Biochemist: The target is the E9imm peptide from Micromonosporaceae: MAAELTRDEAIALVERIMSVDYADDGELGGWLDQLERDLACPGGYVSNLIYWSDPELTAAEVVDRALAYQPIQMRSTPWT

The starting nanobody, numbered sequentially along its chain, is: QVQLVESGGALVQPGGSLRLSCAASGFTISTYSMRWYRQAPGKEREWVAGIISSNIGISYEDSVKGRFTISRDDARNTVYLQMNSLKPEDTAVYYCAARSLRRTYTGRGSFYWGQGTQVTVSS

The predicted pose of the binder on its target:
């Protein structure tokens, strides 16, 4: 099994995405897919955090929010 | 001078179709992620559809899935929203928004917004 991204590796990859440090849409798509797999998020979750959050998130905030993702049934105390 | 200009809004009957356009000037959309929002009278502006690049990051709000299609044409510097099977609840002012793919974290990379185009779905 290939090793999963660590938190710091995921942050670095998100920073590369935010800096447009990829060759083409295929590479970008592959990196987003990898992040979602390794951070255990649904498809599109990481890209929404990167591109559609208001206010803007840092790469660390993106990764930490992705790591905090829980399936809908686990939101037993989301209002605190 | 950055500008987004929406067009194509009209009065249509339920079940009808419209295609909205969002033409950008002052920047090239190829380095921007693009989104459509809408605001009905008396309601808050809500997200409708988004696209990161030509085929990446396409997403829709649940109530429009299967009916609306977002696309972009970087050569024409334009984003589209094809709206099919329109319902009265789709009545709103539709806004285009752009956010740079390159992030600076300086607080200066806020959304650019268009002025909106009115869509009315009524018999």
């Amino acid at each position: 099994m290939a090793a999963e991204l660590t938190r710091d590796e995921a942050i670095a990859l998100v920073e590369r995405i935010m800096s447009v440090d990829y060759a083409d849409d295929g590479e970008l798509g592959g990196w987003l897919d990898q992040l979602e797999r390794d951070l255990a998020c649904p498809g599109g979750y990481v890209s929404n955090l990167i591109y559609w959050s208001d206010p803007e998130l840092t790469a660390a905030e993106v990764v930490d929010r992705a790591l905090a993702y829980q399936p809908i049934q686990m939101r037993s105390t989301p209002w605190t | 001078q950055v500008q987004l200009v929406e067009s194509g809004g009209a009065l249509v009957q339920p079940g009808g179709s419209l295609r909205l356009s969002c033409a950008a000037s002052g920047f090239t959309i190829s380095t921007y992620s693009m989104r459509w929002y809408r605001q009905a009278p008396g309601k808050e502006r809500e997200w409708v559809a988004g696209i990161i690049s030509s085929n990446i990051g396409i997403s829709y709000e649940d109530s429009v899935k299967g009916r609306f299609t977002i696309s972009r044409d970087d050569a024409r510097n334009t984003v589209y929203l094809q709206m099919n099977s329109l319902k009265p609840e789709d009545t709103a002012v539709y806004y285009c928004a752009a956010r740079s793919l390159r992030r600076t974290y300086t607080g200066r990379g806020s959304f650019y917004w268009g002025q909106g185009t009115q869509v009315t779905v009524s018999s």

Structural biologist: All the structures and binding changes here come from computation, with no laboratory measurement.

Biochemist: Suppose the nanobody carries M34Y, R35V and R99I. Does it become a poorer binder?

Structural biologist: Yes, it is predicted to be poorer, with no reliable pose. Binder M34 only grazes target W52, but R35 rests against that ring, and binder R99 meets target E56 and hydrogen-bonds to the target's S53 backbone. Valine and isoleucine lack arginine's reach and hydrogen-bond donors, which may explain the loss.

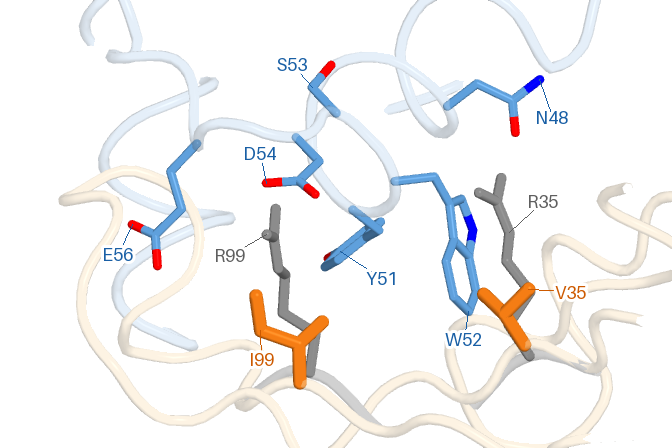
R99I and R35V on the earlier pose near target Y51, W52, S53 and E56, with old side chains gray, new ones orange and target residues blue. In every panel, a dashed line is a polar contact in that particular model; the text follows the consensus of the predictions, so the two can differ.

Biochemist: Would I52V with G109S count as affinity maturation?

Structural biologist: Yes, predicted affinity improves, and both carry forward. In CDR2, the smaller V52 keeps the contact with target Y51. In CDR3, S109 hydrogen-bonds to target E56 through both backbone and side chain, where glycine hardly touched it. Binder R35 gains a bond to the target's Y51 backbone, and binder S59 meets target W52, while binder S33 and F111 each lose an aromatic contact. The new hydrogen bonds plausibly help, though neither substitution is tested alone.

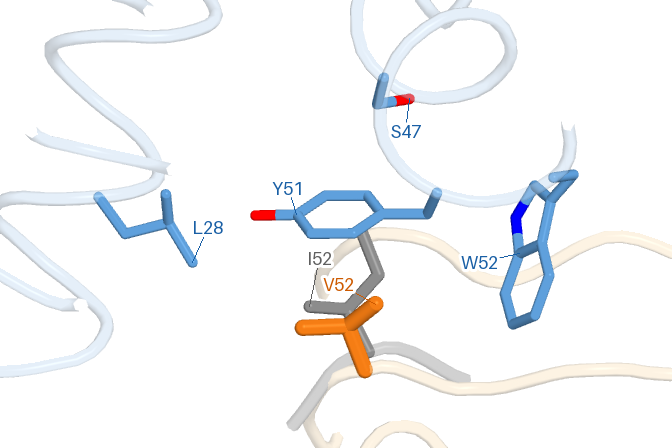
I52V with target L28, S47, Y51 and W52.

Biochemist: Does the variant with I56L, R99Q and R102Y bind more tightly than the best design so far?

Structural biologist: No, modelled binding is weaker. In CDR2, L56 keeps target L28 and G29 but loses D25. In CDR3, Q99 trades a salt bridge with target E56 for a hydrogen bond, and Y102 merely leans on target S19, whose backbone arginine had bonded. Giving up two positive charges may be costly against this acidic target.

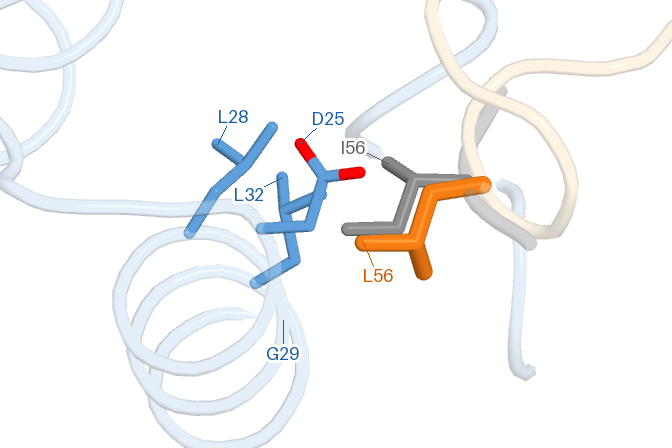
I56L with target D25, L28, G29 and L32.

Biochemist: Would R35L, G50F and S59T hurt the binder's grip?

Structural biologist: Yes, they are expected to weaken it greatly, and no dependable pose emerges. Binder R35 and S59 both lie against target W52, with binder G50 just in reach. Leucine cannot supply arginine's bond to the target's Y51 backbone, and phenylalanine may crowd the tryptophan.

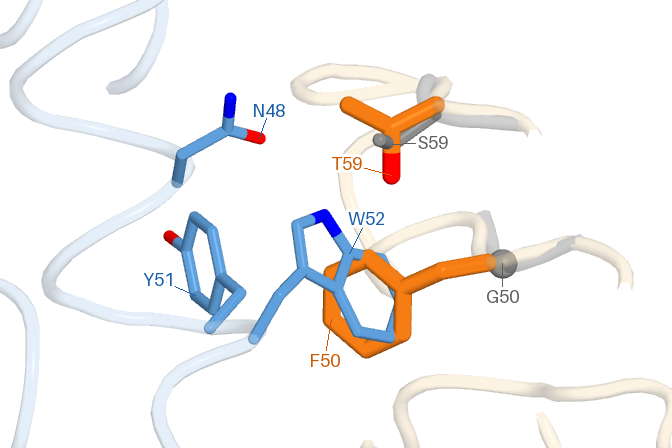
S59T and G50F on the earlier pose, with target N48, Y51 and W52.

Biochemist: After G57W, how well does the nanobody bind?

Structural biologist: About as well as before, by prediction, so the substitution is not kept. This CDR2 glycine only brushes target Y51 and W52, whereas tryptophan covers the target's helical D25, L28, G29 and L32. However, binder I56 loses target L28, and binder R103 loses its bond to the target's I50 backbone, so gains and losses may cancel.

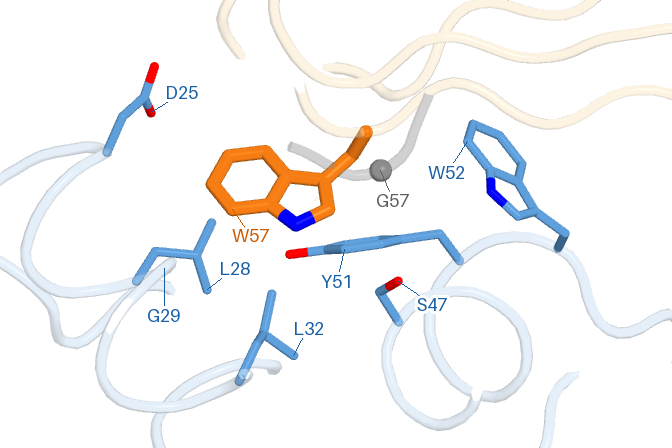
G57W with target D25, L28, G29, L32, Y51 and W52.

Biochemist: Suppose S33P and G50V are present. Is the binder poorer?

Structural biologist: Yes, far poorer in the prediction, with no trustworthy placement. S33 in CDR1 sits against target W52, which G50 in CDR2 skims. Proline could distort the backbone, and valine could take up room the ring needs.

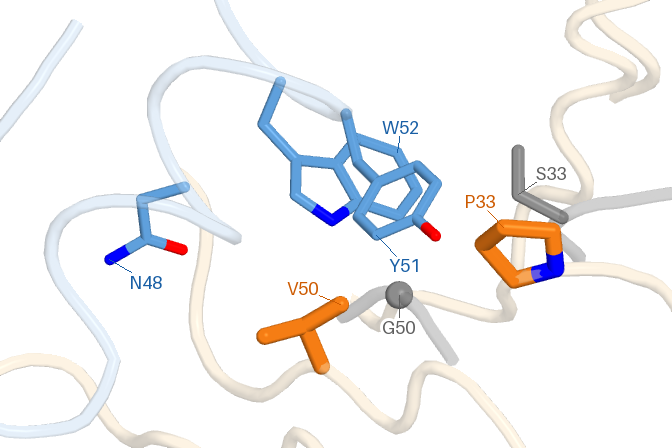
S33P and G50V with target N48, Y51 and W52.

Biochemist: Would S59Y, G107R and R108N mature the affinity?

Structural biologist: No, they erode computed affinity. The pose shifts, and binder residue 59 leaves target W52 for G44. In CDR3, R107 gains a bond to the target's E56 backbone and a salt bridge with its E61, while N108 remains peripheral. Binder R35 switches its hydrogen bond from target Y51 to N48. The new polar contacts apparently fail to repay the rearrangement.

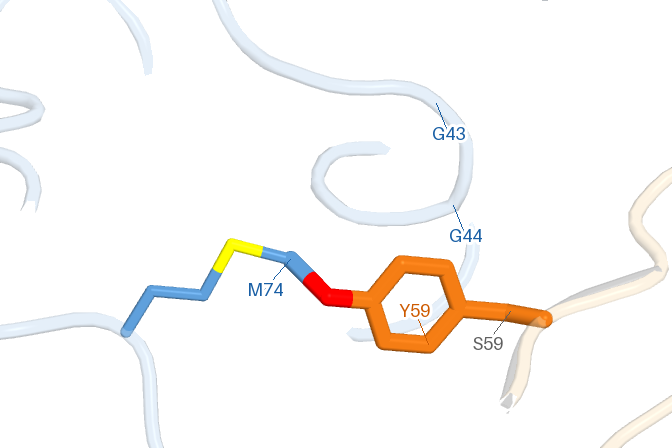
S59Y, with the old binder laid onto the new pose, near target G43, G44 and M74.

Biochemist: Does the L101W variant bind more tightly than the best design so far?

Structural biologist: No, binding is predicted to weaken. The larger CDR3 side chain keeps target Y51 and adds V20, but the nanobody moves. Despite new contacts elsewhere, binder R35 loses its bond to target Y51, and binder S59 leaves target W52. The extra bulk seems to displace a better arrangement.

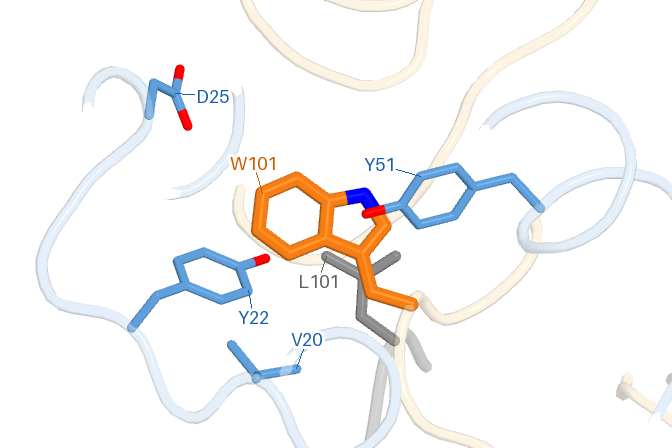
L101W with target V20, Y22, D25 and Y51.

Biochemist: Would S33D hurt the grip on the target?

Structural biologist: No, it is expected to improve it, and D33 carries forward. This CDR1 residue lies against target W52 both before and after, while binder R103 loses some contact with target E56 and a bond to the target's L57 backbone. The contacts don't explain the gain.

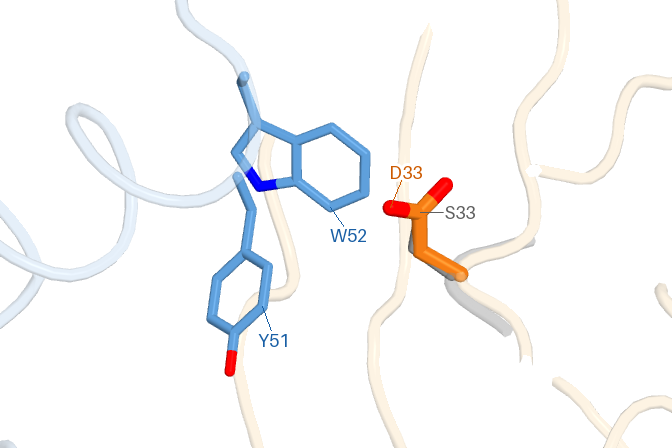
S33D with target Y51 and W52.

Biochemist: How well does it bind after R35Y, G50W and I56F?

Structural biologist: Much less well, the prediction suggests, and the pose is uncertain. Tyrosine replaces the binder arginine that bonds to target Y51, tryptophan replaces a glycine beside target W52, and phenylalanine enlarges the residue resting on target D25 and L28. Three added aromatic groups may overfill the interface.

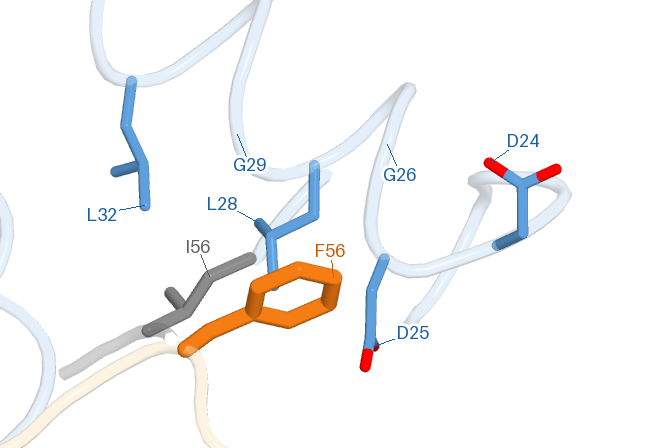
I56F on the earlier pose, with target D25, L28, G29 and L32.

Biochemist: Suppose it has R99S and R103K. Does it become a poorer binder?

Structural biologist: Yes, modelled binding drops sharply, leaving no convincing pose. Both CDR3 arginines form salt bridges with target E56. R99 also bonds to the backbone of target Y51, and R103 to those of target M18 and I50. Serine loses reach and charge, while lysine keeps the charge but probably cannot match arginine's several simultaneous bonds.

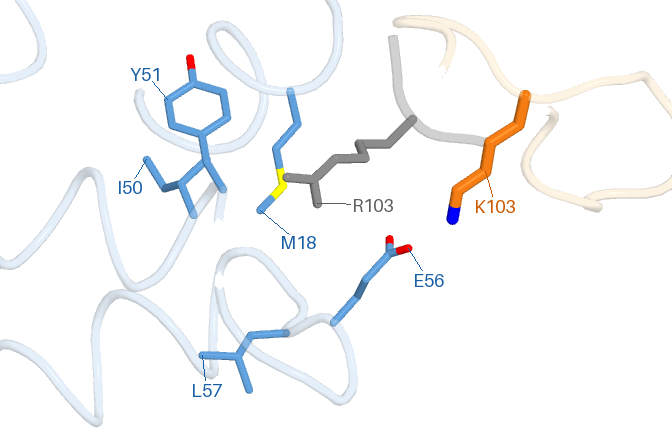
R103K on the earlier pose, with target M18, I50, Y51 and E56.

Biochemist: Is D33Q with Y105L an affinity-maturing change?

Structural biologist: No, predicted affinity falls. Binder Q33 keeps target W52 and adds packing and a hydrogen bond with Y51, but binder W47 and G57 lose their contacts with target W52. Residue 105 in CDR3 has no consistent target contact either way. Loosening the enclosure of the target's tryptophan may outweigh the added bond.

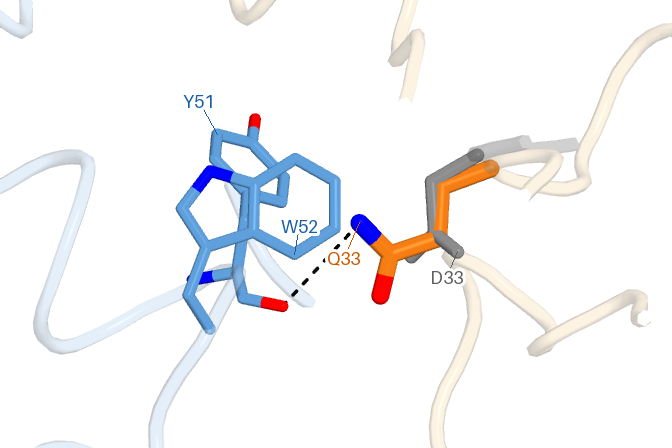
D33Q with target Y51 and W52.

Biochemist: Does Y105P alone give tighter binding than the best design so far?

Structural biologist: No, computed binding is weaker. Neither tyrosine nor proline makes lasting contact with the target, so the contacts offer no explanation. Proline might alter the shape of CDR3.

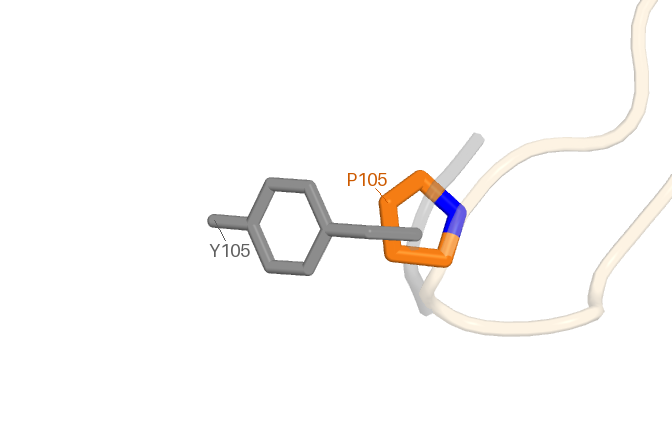
Y105P, with no target residue close enough to draw.

Biochemist: Would G50A and S109D hurt the binder's hold?

Structural biologist: Yes, a large loss is predicted, without a credible pose. Binder S109 bonds to target E56, so aspartate there would bring two negative charges together. Alanine at binder position 50 adds a methyl near target W52. Either could be responsible.

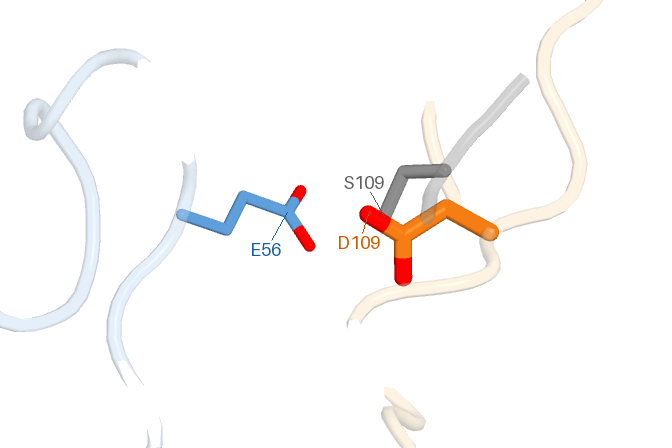
S109D with target E56.

Biochemist: After S53G, S54G and G57V, how well does it bind?

Structural biologist: Far less well, by prediction. All three lie in CDR2. G53 loses serine's hydrogen bond to target D25, and G54, at a previously unengaged position, only grazes that aspartate. V57 touches target S47, Y51 and W52 but lacks glycine's backbone bond to the last. The added packing seems a poor trade for two hydrogen bonds.

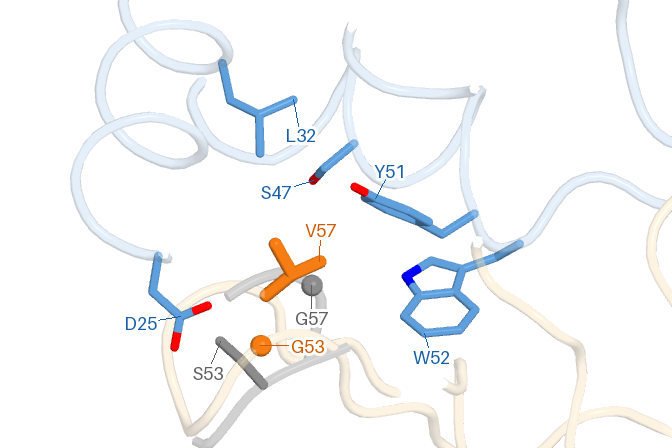
G57V and S53G with target D25, S47, Y51 and W52.

Biochemist: Suppose S54E, S100P and Y105P come together. Is the binder poorer?

Structural biologist: No, it is predicted to be better, and all three carry forward. E54 in CDR2 just reaches target D25, neither CDR3 position holds a target contact before or after, and binder L101 loses target Y51. Contacts don't account for the gain, though prolines might stiffen the loop usefully. Since Y105P alone is unfavorable, the benefit appears to require at least one of its partners.

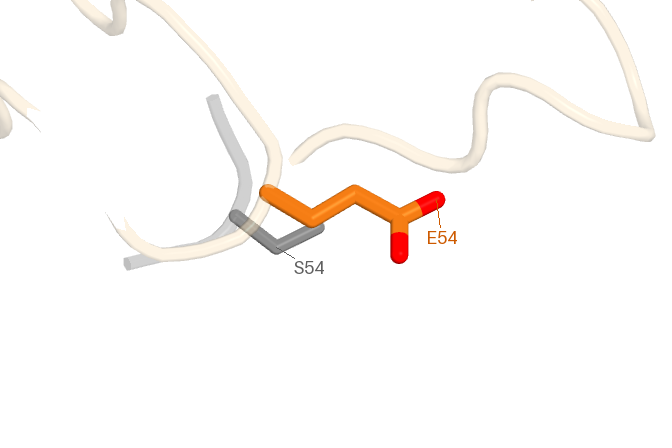
S54E, with no target residue close enough to draw.

Biochemist: Would D33Q with V52I count as maturing affinity?

Structural biologist: No, modelled affinity declines. Binder residue 33 still meets target W52, binder residue 52 still meets target Y51 and W52, and binder R99 and R103 even gain contacts. That leaves the loss unexplained, although both variants containing Q33 fare worse.

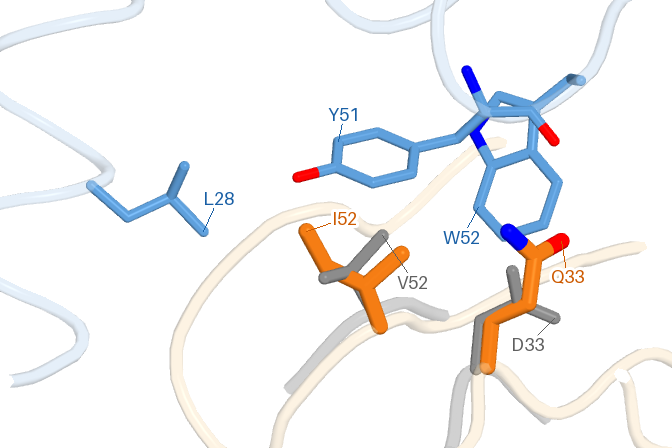
V52I and D33Q with target L28, Y51 and W52.

Biochemist: Does the variant with I51L, R103D and R108K bind more tightly than the best design so far?

Structural biologist: No, expected binding is far weaker, with no reliable placement. Binder I51 scarcely meets target W52, but R103D puts a negative charge where arginine paired with target E56. R108K changes the binder residue that forms a salt bridge with target D54 and rests on P55. Charge reversal is the likeliest cause, though it is not isolated.

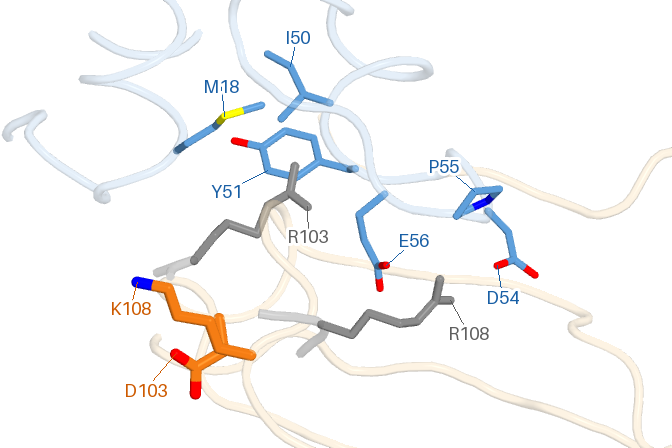
R103D and R108K with target M18, I50, D54, P55 and E56.

Biochemist: Which design is best overall?

Structural biologist: The one carrying S33D, I52V, S54E, S100P, Y105P and G109S. It is predicted to bind far better than the start, with moderate confidence in its interface. Its sequence is: QVQLVESGGALVQPGGSLRLSCAASGFTISTYDMRWYRQAPGKEREWVAGIVSENIGISYEDSVKGRFTISRDDARNTVYLQMNSLKPEDTAVYYCAARPLRRTPTGRSSFYWGQGTQVTVSS

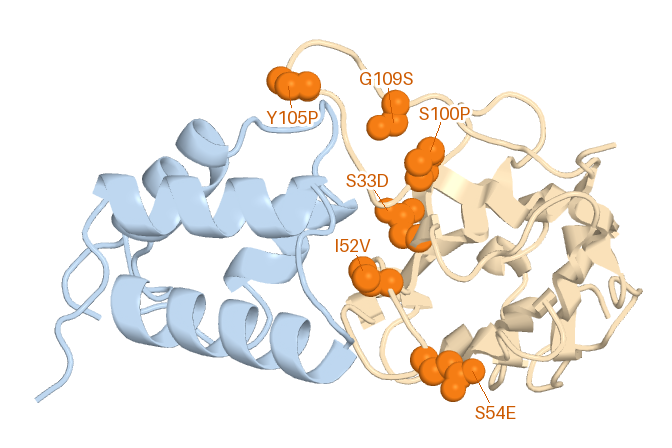
The whole final complex, with the target pale blue, the binder pale orange and side chains that differ from the start as orange spheres.

Biochemist: What does this target want from a binder?

Structural biologist: The predictions favor surrounding target W52 with binder D33, R35, W47, V52 and S59, and keeping glycine at binder position 50. Every variant replacing that glycine fares far worse, although each has other changes too. Against the target helix bearing D25 and L28, they favor a small hydrogen-bonding residue at binder position 53 and an aliphatic one, isoleucine, at 56.

In CDR3, they favor arginines that reach acids and backbone oxygens: R99 and R103 for target E56 and the nearby backbone, R102 for target S19, and R108 for target D54. Binder S109 adds neutral hydrogen bonds to target E56. Binder E54, P100 and P105 are supported only as a set.

They argue against acidic side chains facing target E56, replacing the interface arginines, and extra bulk at binder positions 50 or 101. Added contacts bring no predicted gain when they cost the hydrogen bonds and packing around target Y51 and W52.